User: The target is an Hfq-related domain-containing protein from Nostocales.

Target sequence: MLTTEFDTSLPSIRQVQTLIKQTAVVEFKLLTGDLLTGRVIWQDPNCVCIVDENSQQTTVWKQAIAYIKSVNS

Starting binder: PSLKDIARIKFKEYIELMEEAAENKDFDEMRRVAREGRKLARELALEDSKFEALFRAVASYERKFNEAKSDKDKLFYGNMVTDTFYGVLVLLNR

Backbone model:
């Protein structure tokens, strides 16, 4: 479901904000089975955008994400 | 120095200013810094199209910040502007 408004009470929105500020490398597991790795550069209510090591930007609809995991090295 | 070199310095400064202003609830300062960040993000997008989507995110959250009426919403959308500034630095460092 698409929306134009943030529900600012949701912990997931704040978690993504934290990942952006930390410039964290994040793994996104998609419902397609694909695994994307990169840094989040922006979000809106429906999407997150990540950039990888090749400067490739991928916009992902949040409903297509199975899980998000920080990559610790 | 290139526009990107200038932007790397400026967006680090804008982030510090935004975070300090948010802590102090200095919404006039947040408005000033958000406007400066939007202007510079626009210049980046004009020079390099990879910044276009991020510039539009900056502009959108600046507008929502300016339209916000409660302190809670001002702080939320101000933080969203700051997040886009972090995103600009990530792109600049690629």
């Amino acid at each position: 479901m698409l929306t134009t408004e943030f529900d600012t009470s949701l912990p997931s929105i704040r978690q993504v904000q934290t990942l952006i500020k930390q410039t964290a490398v994040v793994e996104f597991k998609l419902l397609t089975g694909d695994l994307l790795t990169g840094r989040v550069i922006w979000q809106d209510p429906n999407c997150v955008c990540i950039v990888d090591e090749n400067s490739q930007q991928t916009t992902v609809w949040k409903q297509a994400i199975a899980y998000i995991k920080s990559v610790n090295s | 120095p290139s526009l990107k070199d200038i932007a790397r310095i400026k967006f680090k400064e804008y982030i510090e200013l935004m975070e300090e202003a948010a802590e102090n609830k200095d919404f006039d300062e947040m408005r000033r810094v958000a406007r400066e960040g939007r202007k510079l993000a626009r210049e980046l997008a004009l020079e390099d199209s990879k910044f276009e989507a991020l510039f539009r995110a900056v502009a959108s959250y600046e507008r929502k910040f300016n339209e916000a009426k409660s302190d809670k919403d001002k702080l939320f959308y101000g933080n969203m502007v700051t997040d886009t500034f972090y995103g600009v630095l990530v792109l600049l460092n690629r």

All structures and binding outcomes here are predictions from modeled complexes, not measurements.

The first mutation is R94Q. The binder's last residue, Arg94, rests against target Glu53, close to target Arg39. Should this be considered a gain-of-binding variant?

Reply: Yes, it is predicted to gain binding, and it becomes the baseline. Gln94 hydrogen-bonds to the backbone of target Asp52. A neutral amide probably helps by removing the repulsion between two positively charged arginines.

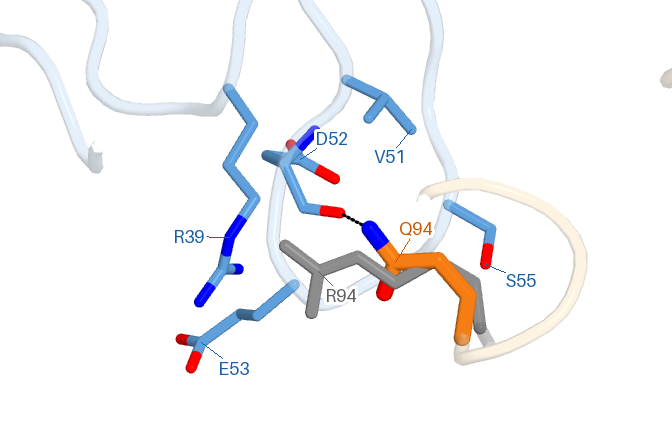
R94Q, with the old side chain gray, the new one orange, and target residues including Arg39, Asp52 and Glu53 blue. Dashes in these pictures mark polar contacts in a single prediction; the text follows the consensus of the predictions, so the two can differ.

User: Val90, on binder helix 4, sits against target Thr23, Arg39 and Ile41. Is V90A an upgrade or a downgrade?

Reply: A large predicted downgrade, so Val90 stays. Alanine only grazes target Arg39 and Ile41, and binder Leu91 loses its packing on target Ile41 and Val51. Valine's two methyl groups seem to seat this whole end of the helix.

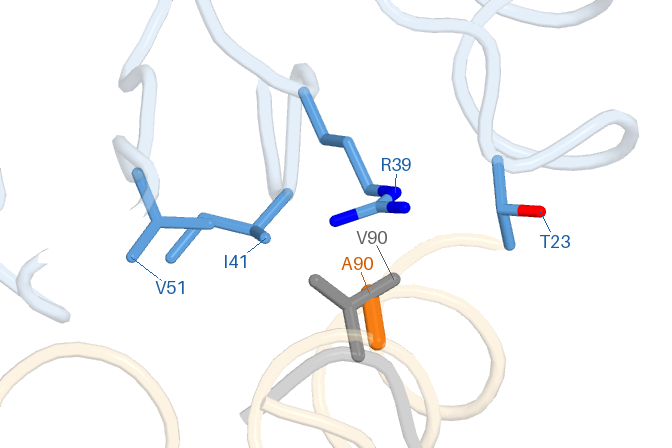
V90A beside target Thr23, Arg39, Ile41 and Val51.

User: Lys72, on binder helix 4, just brushes target Thr8. How does K72E alter the interaction?

Reply: It leaves the modeled interaction essentially unaltered and is not kept. Glu72 is equally marginal at target Thr8, though binder Gln94 picks up contact with target Ser55. The position is probably too peripheral for a charge reversal to matter.

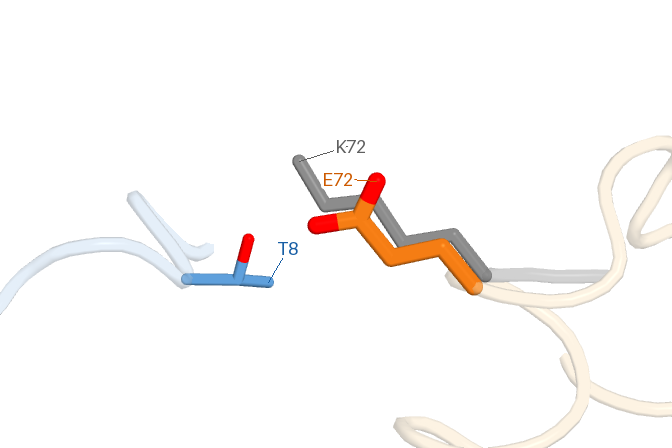
K72E near target Thr8.

User: On binder helix 4, Phe76 contacts target Phe6, Thr8 and Ile13, while Leu91 contacts target Ile41 and Val51. Is binding lower or higher after F76N with L91W?

Reply: Much lower in the prediction, so the baseline stands. The variant has no reliable placement on the target. Asparagine may give up hydrophobic packing and tryptophan may crowd its site, but their effects cannot be separated.

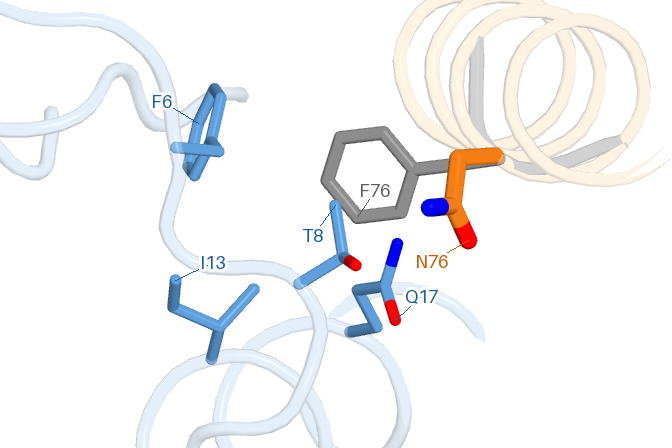
F76N laid onto the earlier design's pose, with target Phe6, Thr8 and Ile13.

User: Leu54, on binder helix 3, leans on target Trp42, and binder Leu91 on target Ile41 and Val51. Does L54F with L91Y count as a gain-of-binding variant?

Reply: No, it is predicted to lose binding heavily, and both mutations are dropped. The modeled complex is too uncertain to assign contacts. Aromatic rings may be too bulky against these target strands, though either mutation could be responsible.

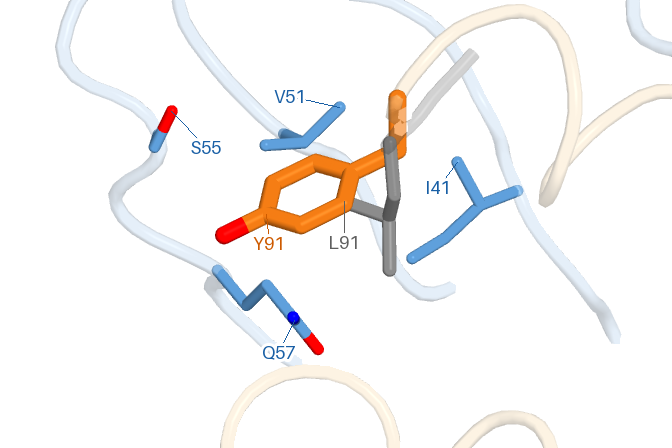
L91Y superimposed on the earlier design's pose, with target Ile41, Val51 and Gln57.

User: Tyr77, on binder helix 4, makes only glancing contact with target Phe6. Is Y77F an upgrade or a downgrade?

Reply: A predicted downgrade, so Tyr77 remains. Phe77, lacking the hydroxyl, has no consistent contact with the target. So small a change in contacts does not explain the loss.

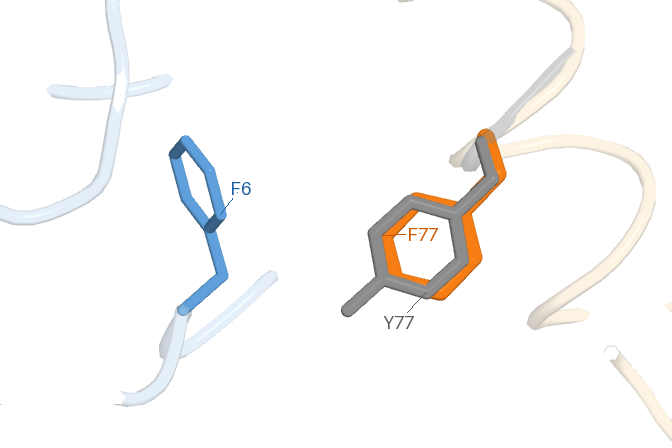
Y77F near target Phe6.

User: Ala53, on binder helix 3, scarcely reaches target Gln57. What does A53S do to the interaction?

Reply: The predicted interaction is enhanced, and A53S joins the baseline. Ser53 hydrogen-bonds to target Trp42 and Gln57, and binder Gln94 gains a hydrogen bond to target Ser55. The hydroxyl likely satisfies nearby polar groups while adding little bulk.

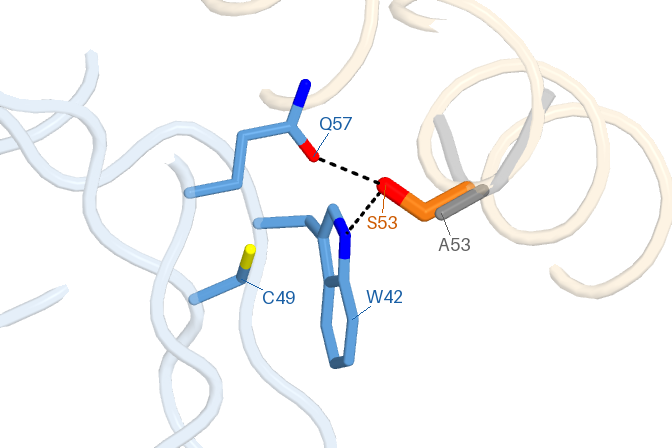
A53S with target Trp42, Cys49 and Gln57.

User: Binder Leu54 now lies against both Ile41 and Trp42 of the target. Is binding lower or higher after L54Y?

Reply: Predicted binding is far lower, and the baseline is unchanged. No dependable bound arrangement emerges. This mutation alone is enough to do the damage, suggesting too little room for a ring, which also fits the variant containing L54F.

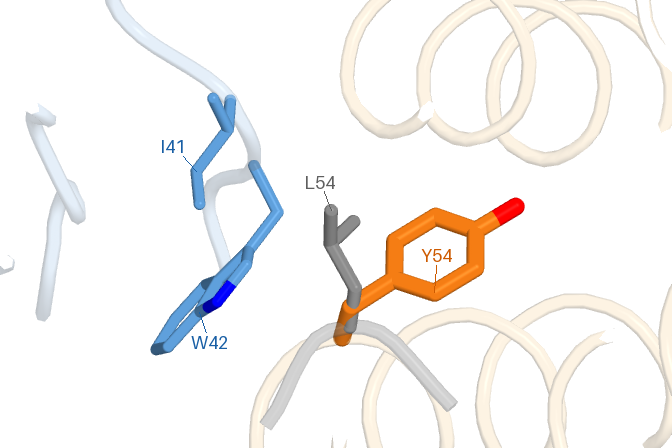
L54Y beside target Ile41 and Trp42.

User: Binder Ser53 hydrogen-bonds to target Trp42 and Gln57, and Asp83, on binder helix 4, meets target Gln17 and Ile20. Should S53Y with D83Y be considered a gain of binding?

Reply: No, a large loss is predicted, and neither is carried forward. The binder's position on the target becomes uncertain. Tyrosine probably cannot reproduce serine's short-range hydrogen bonds, and either ring might crowd the interface, but the pair does not show which matters more.

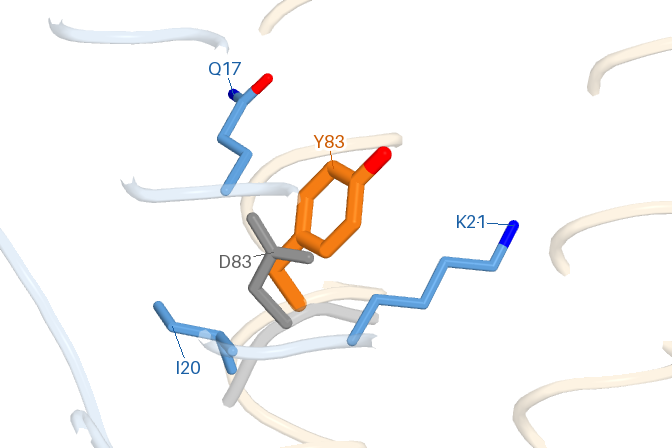
D83Y from the double variant, with target Gln17, Ile20 and Lys21.

User: Tyr86, on binder helix 4, lies across Ile20 and Lys21 of the target helix. Is Y86K an upgrade or a downgrade?

Reply: A steep downgrade in predicted binding, so Tyr86 is retained. There is no trustworthy complex to inspect. Lysine plausibly sacrifices the ring's broad packing surface while bringing a positive charge near target Lys21.

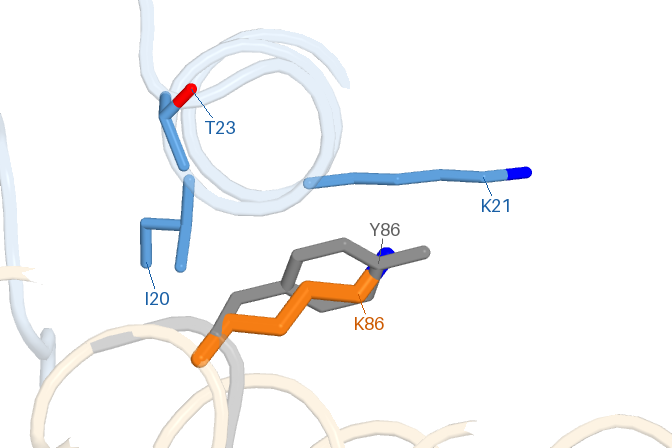
Y86K with target Ile20, Lys21 and Thr23.

User: Back to binder Asp83, against target Gln17 and Ile20: how does D83Y alone alter the interaction?

Reply: The computed interaction is greatly diminished, and the baseline holds. Tyr83 rests on target Gln17 and Lys21, leaving Ile20. Hydrogen bonds from binder Asn79 to target Lys21 and from binder Gln94 to target Ser55 disappear. The bulky ring may shift how helix 4 sits.

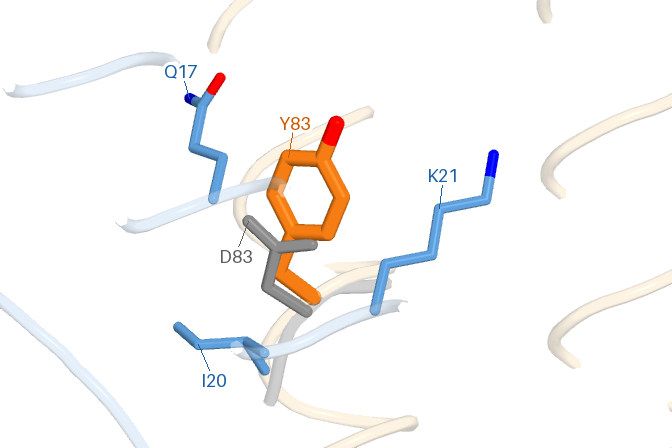
D83Y alone, with target Gln17, Ile20 and Lys21.

User: Ala57, on binder helix 3, touches target Trp42. Is binding lower or higher after A57F?

Reply: Lower, as modeled, so Ala57 stays. Phe57 still contacts target Trp42 and also reaches Asp44. Extra contact need not help: a large nonpolar ring may shield that carboxylate from water without offering it a partner.

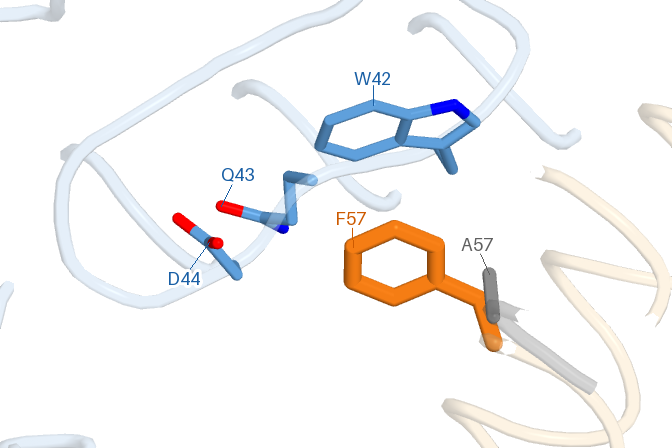
A57F beside target Trp42, Gln43 and Asp44.

User: Binder Leu54 still contacts target Ile41 and Trp42. Is L54V a gain-of-binding variant?

Reply: Yes, it gains predicted binding and enters the baseline. Val54 keeps the contact with target Trp42 and gives up Ile41. Together with the aromatic variants, this suggests a tight site where a compact hydrophobic residue fits more comfortably.

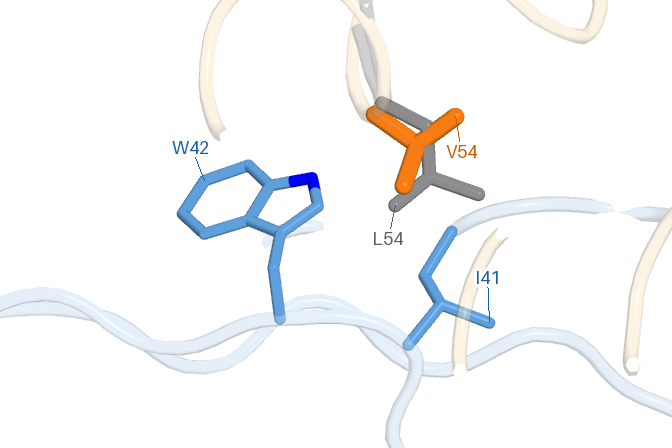
L54V beside target Ile41 and Trp42.

User: On binder helix 4, Asn79 lightly touches target Gln17 and Lys21, and Asp83 sits on target Gln17 and Ile20. Is N79S with D83N an upgrade or a downgrade?

Reply: A predicted upgrade, and both join the baseline. Ser79 hydrogen-bonds to target Gln17, while Asn83 keeps the old packing and bonds to that glutamine's backbone. Glu19, on binder helix 1, gains a salt bridge with target Lys21. Unlike aspartate, asparagine can donate a hydrogen bond to a backbone carbonyl, which may help, but neither mutation can be credited separately.

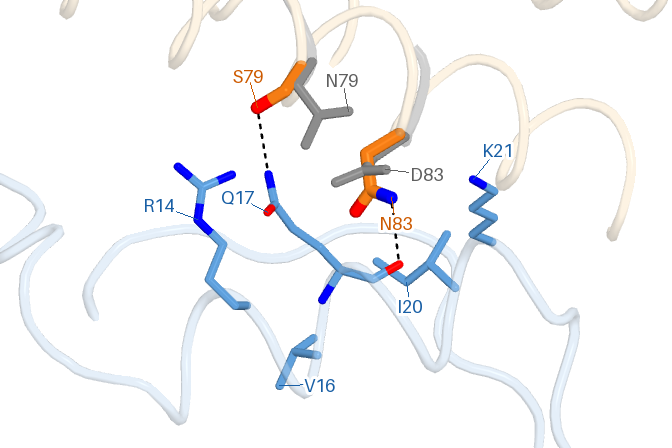
N79S and D83N with target Gln17, Ile20 and Lys21.

User: Lys50, on binder helix 3, hydrogen-bonds through its backbone to target Gln57. Binder Gln94 touches target Val51 and bonds to target Ser55. How does K50R with Q94R change the interaction?

Reply: The modeled interaction is diminished, so neither is kept. Arg50 preserves the backbone bond. Arg94 contacts target Glu53 and bonds to the backbones of target Asp52 and Glu53, but again lies near target Arg39. Given the R94Q result, renewed repulsion is the likelier cause.

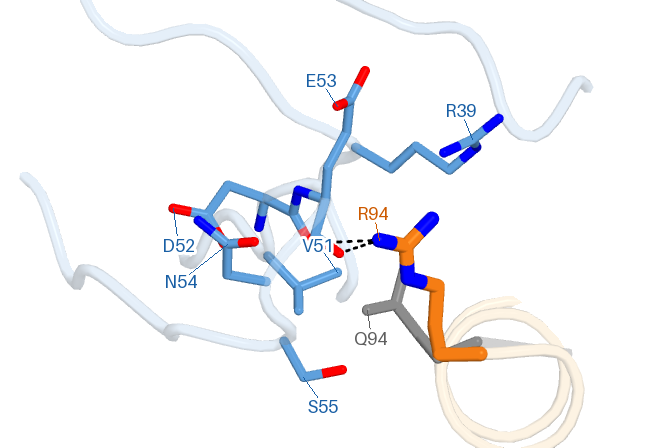
Q94R with target Arg39, Asp52, Glu53 and Ser55.

User: Met80, on binder helix 4, nestles among target Phe6, Gln17 and Gln43. Is binding lower or higher after M80I?

Reply: Neither; predicted binding is essentially the same, and Met80 remains. Ile80 contacts target Phe6 and Gln17 but not Gln43. Binder Tyr61 trades its hydrogen bond to the backbone of target Gln43 for contact with target Asp44, and binder Gln94 leaves target Val51. Either hydrophobic side chain apparently suffices.

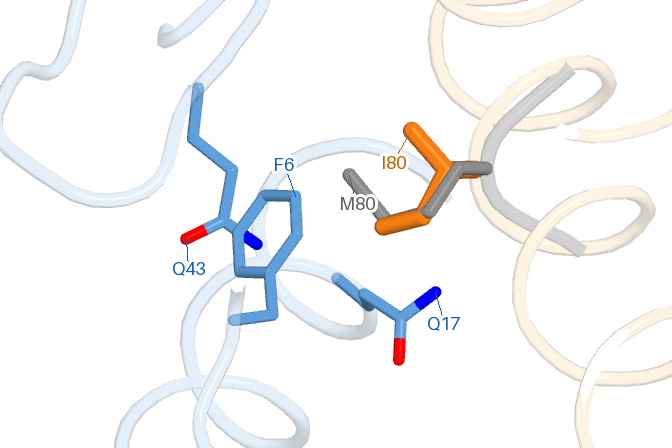
M80I among target Phe6, Gln17 and Gln43.

User: Binder Lys50 has that backbone hydrogen bond to target Gln57. Should K50N be considered a gain-of-binding variant?

Reply: No, its predicted effect is neutral, and the baseline stays. Asn50 makes the same bond, probably because it needs no particular side chain. Binder Gln94 switches its hydrogen bond from target Ser55 to the backbone of target Asp52.

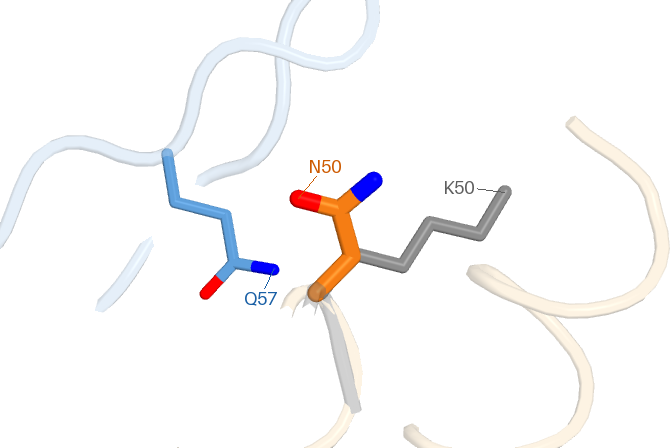
K50N near target Gln57.

User: K50D reverses the charge of the same binder residue, whose backbone meets target Gln57. Is it an upgrade or a downgrade?

Reply: Neither; it is a sideways move in the predictions and is not adopted. Asp50 retains the backbone bond, and binder Gln94 adds one to the backbone of target Asp52. Charge seems to matter little here.

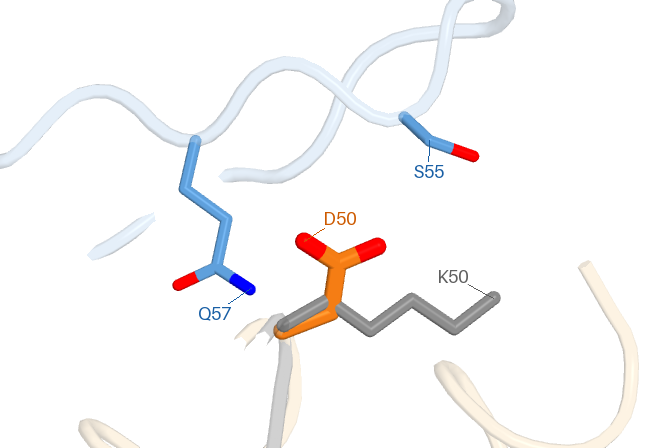
K50D near target Ser55 and Gln57.

User: Which design is best overall, and what does this target want from a binder?

Reply: The best carries A53S, L54V, N79S, D83N and R94Q. It is predicted to bind far better than the start, with a confidently modeled interface.

Its sequence: PSLKDIARIKFKEYIELMEEAAENKDFDEMRRVAREGRKLARELALEDSKFESVFRAVASYERKFNEAKSDKDKLFYGSMVTNTFYGVLVLLNQ

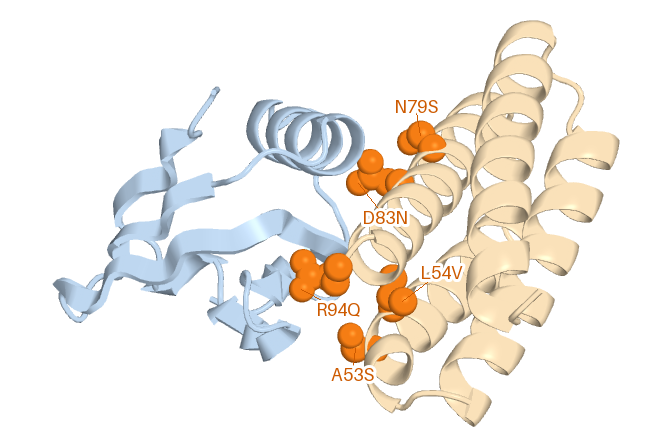
The whole final complex, with the target pale blue, the binder pale orange, and side chains that differ from the start as orange spheres.

The predictions favor close hydrophobic packing along binder helix 4: Phe76 and methionine or isoleucine at 80 against target Phe6, Tyr86 across target Ile20 and Lys21, and Val90 and Leu91 around target Ile41. Single mutations support keeping binder Tyr86, Val90 and, for unclear reasons, Tyr77; the evidence for Phe76 and Leu91 comes from paired changes.

On binder helix 3, they favor small residues around target Trp42: hydrogen-bonding serine at 53, valine at 54 and alanine at 57. Farther along, binder Tyr61 contacts target Phe6 and Gln43, though no variant tests it. Neutral polar groups suit the polar sites, with binder Ser79 and Asn83 together facing target Gln17, and binder Gln94 beside target Ser55. Binder positions 50 and 72 tolerate charge reversal.

The predictions argue against aromatic rings at binder positions 54, 57 and 83, against trimming Val90 to alanine, and against positive charge at binder positions 86 and 94, near target Lys21 and Arg39.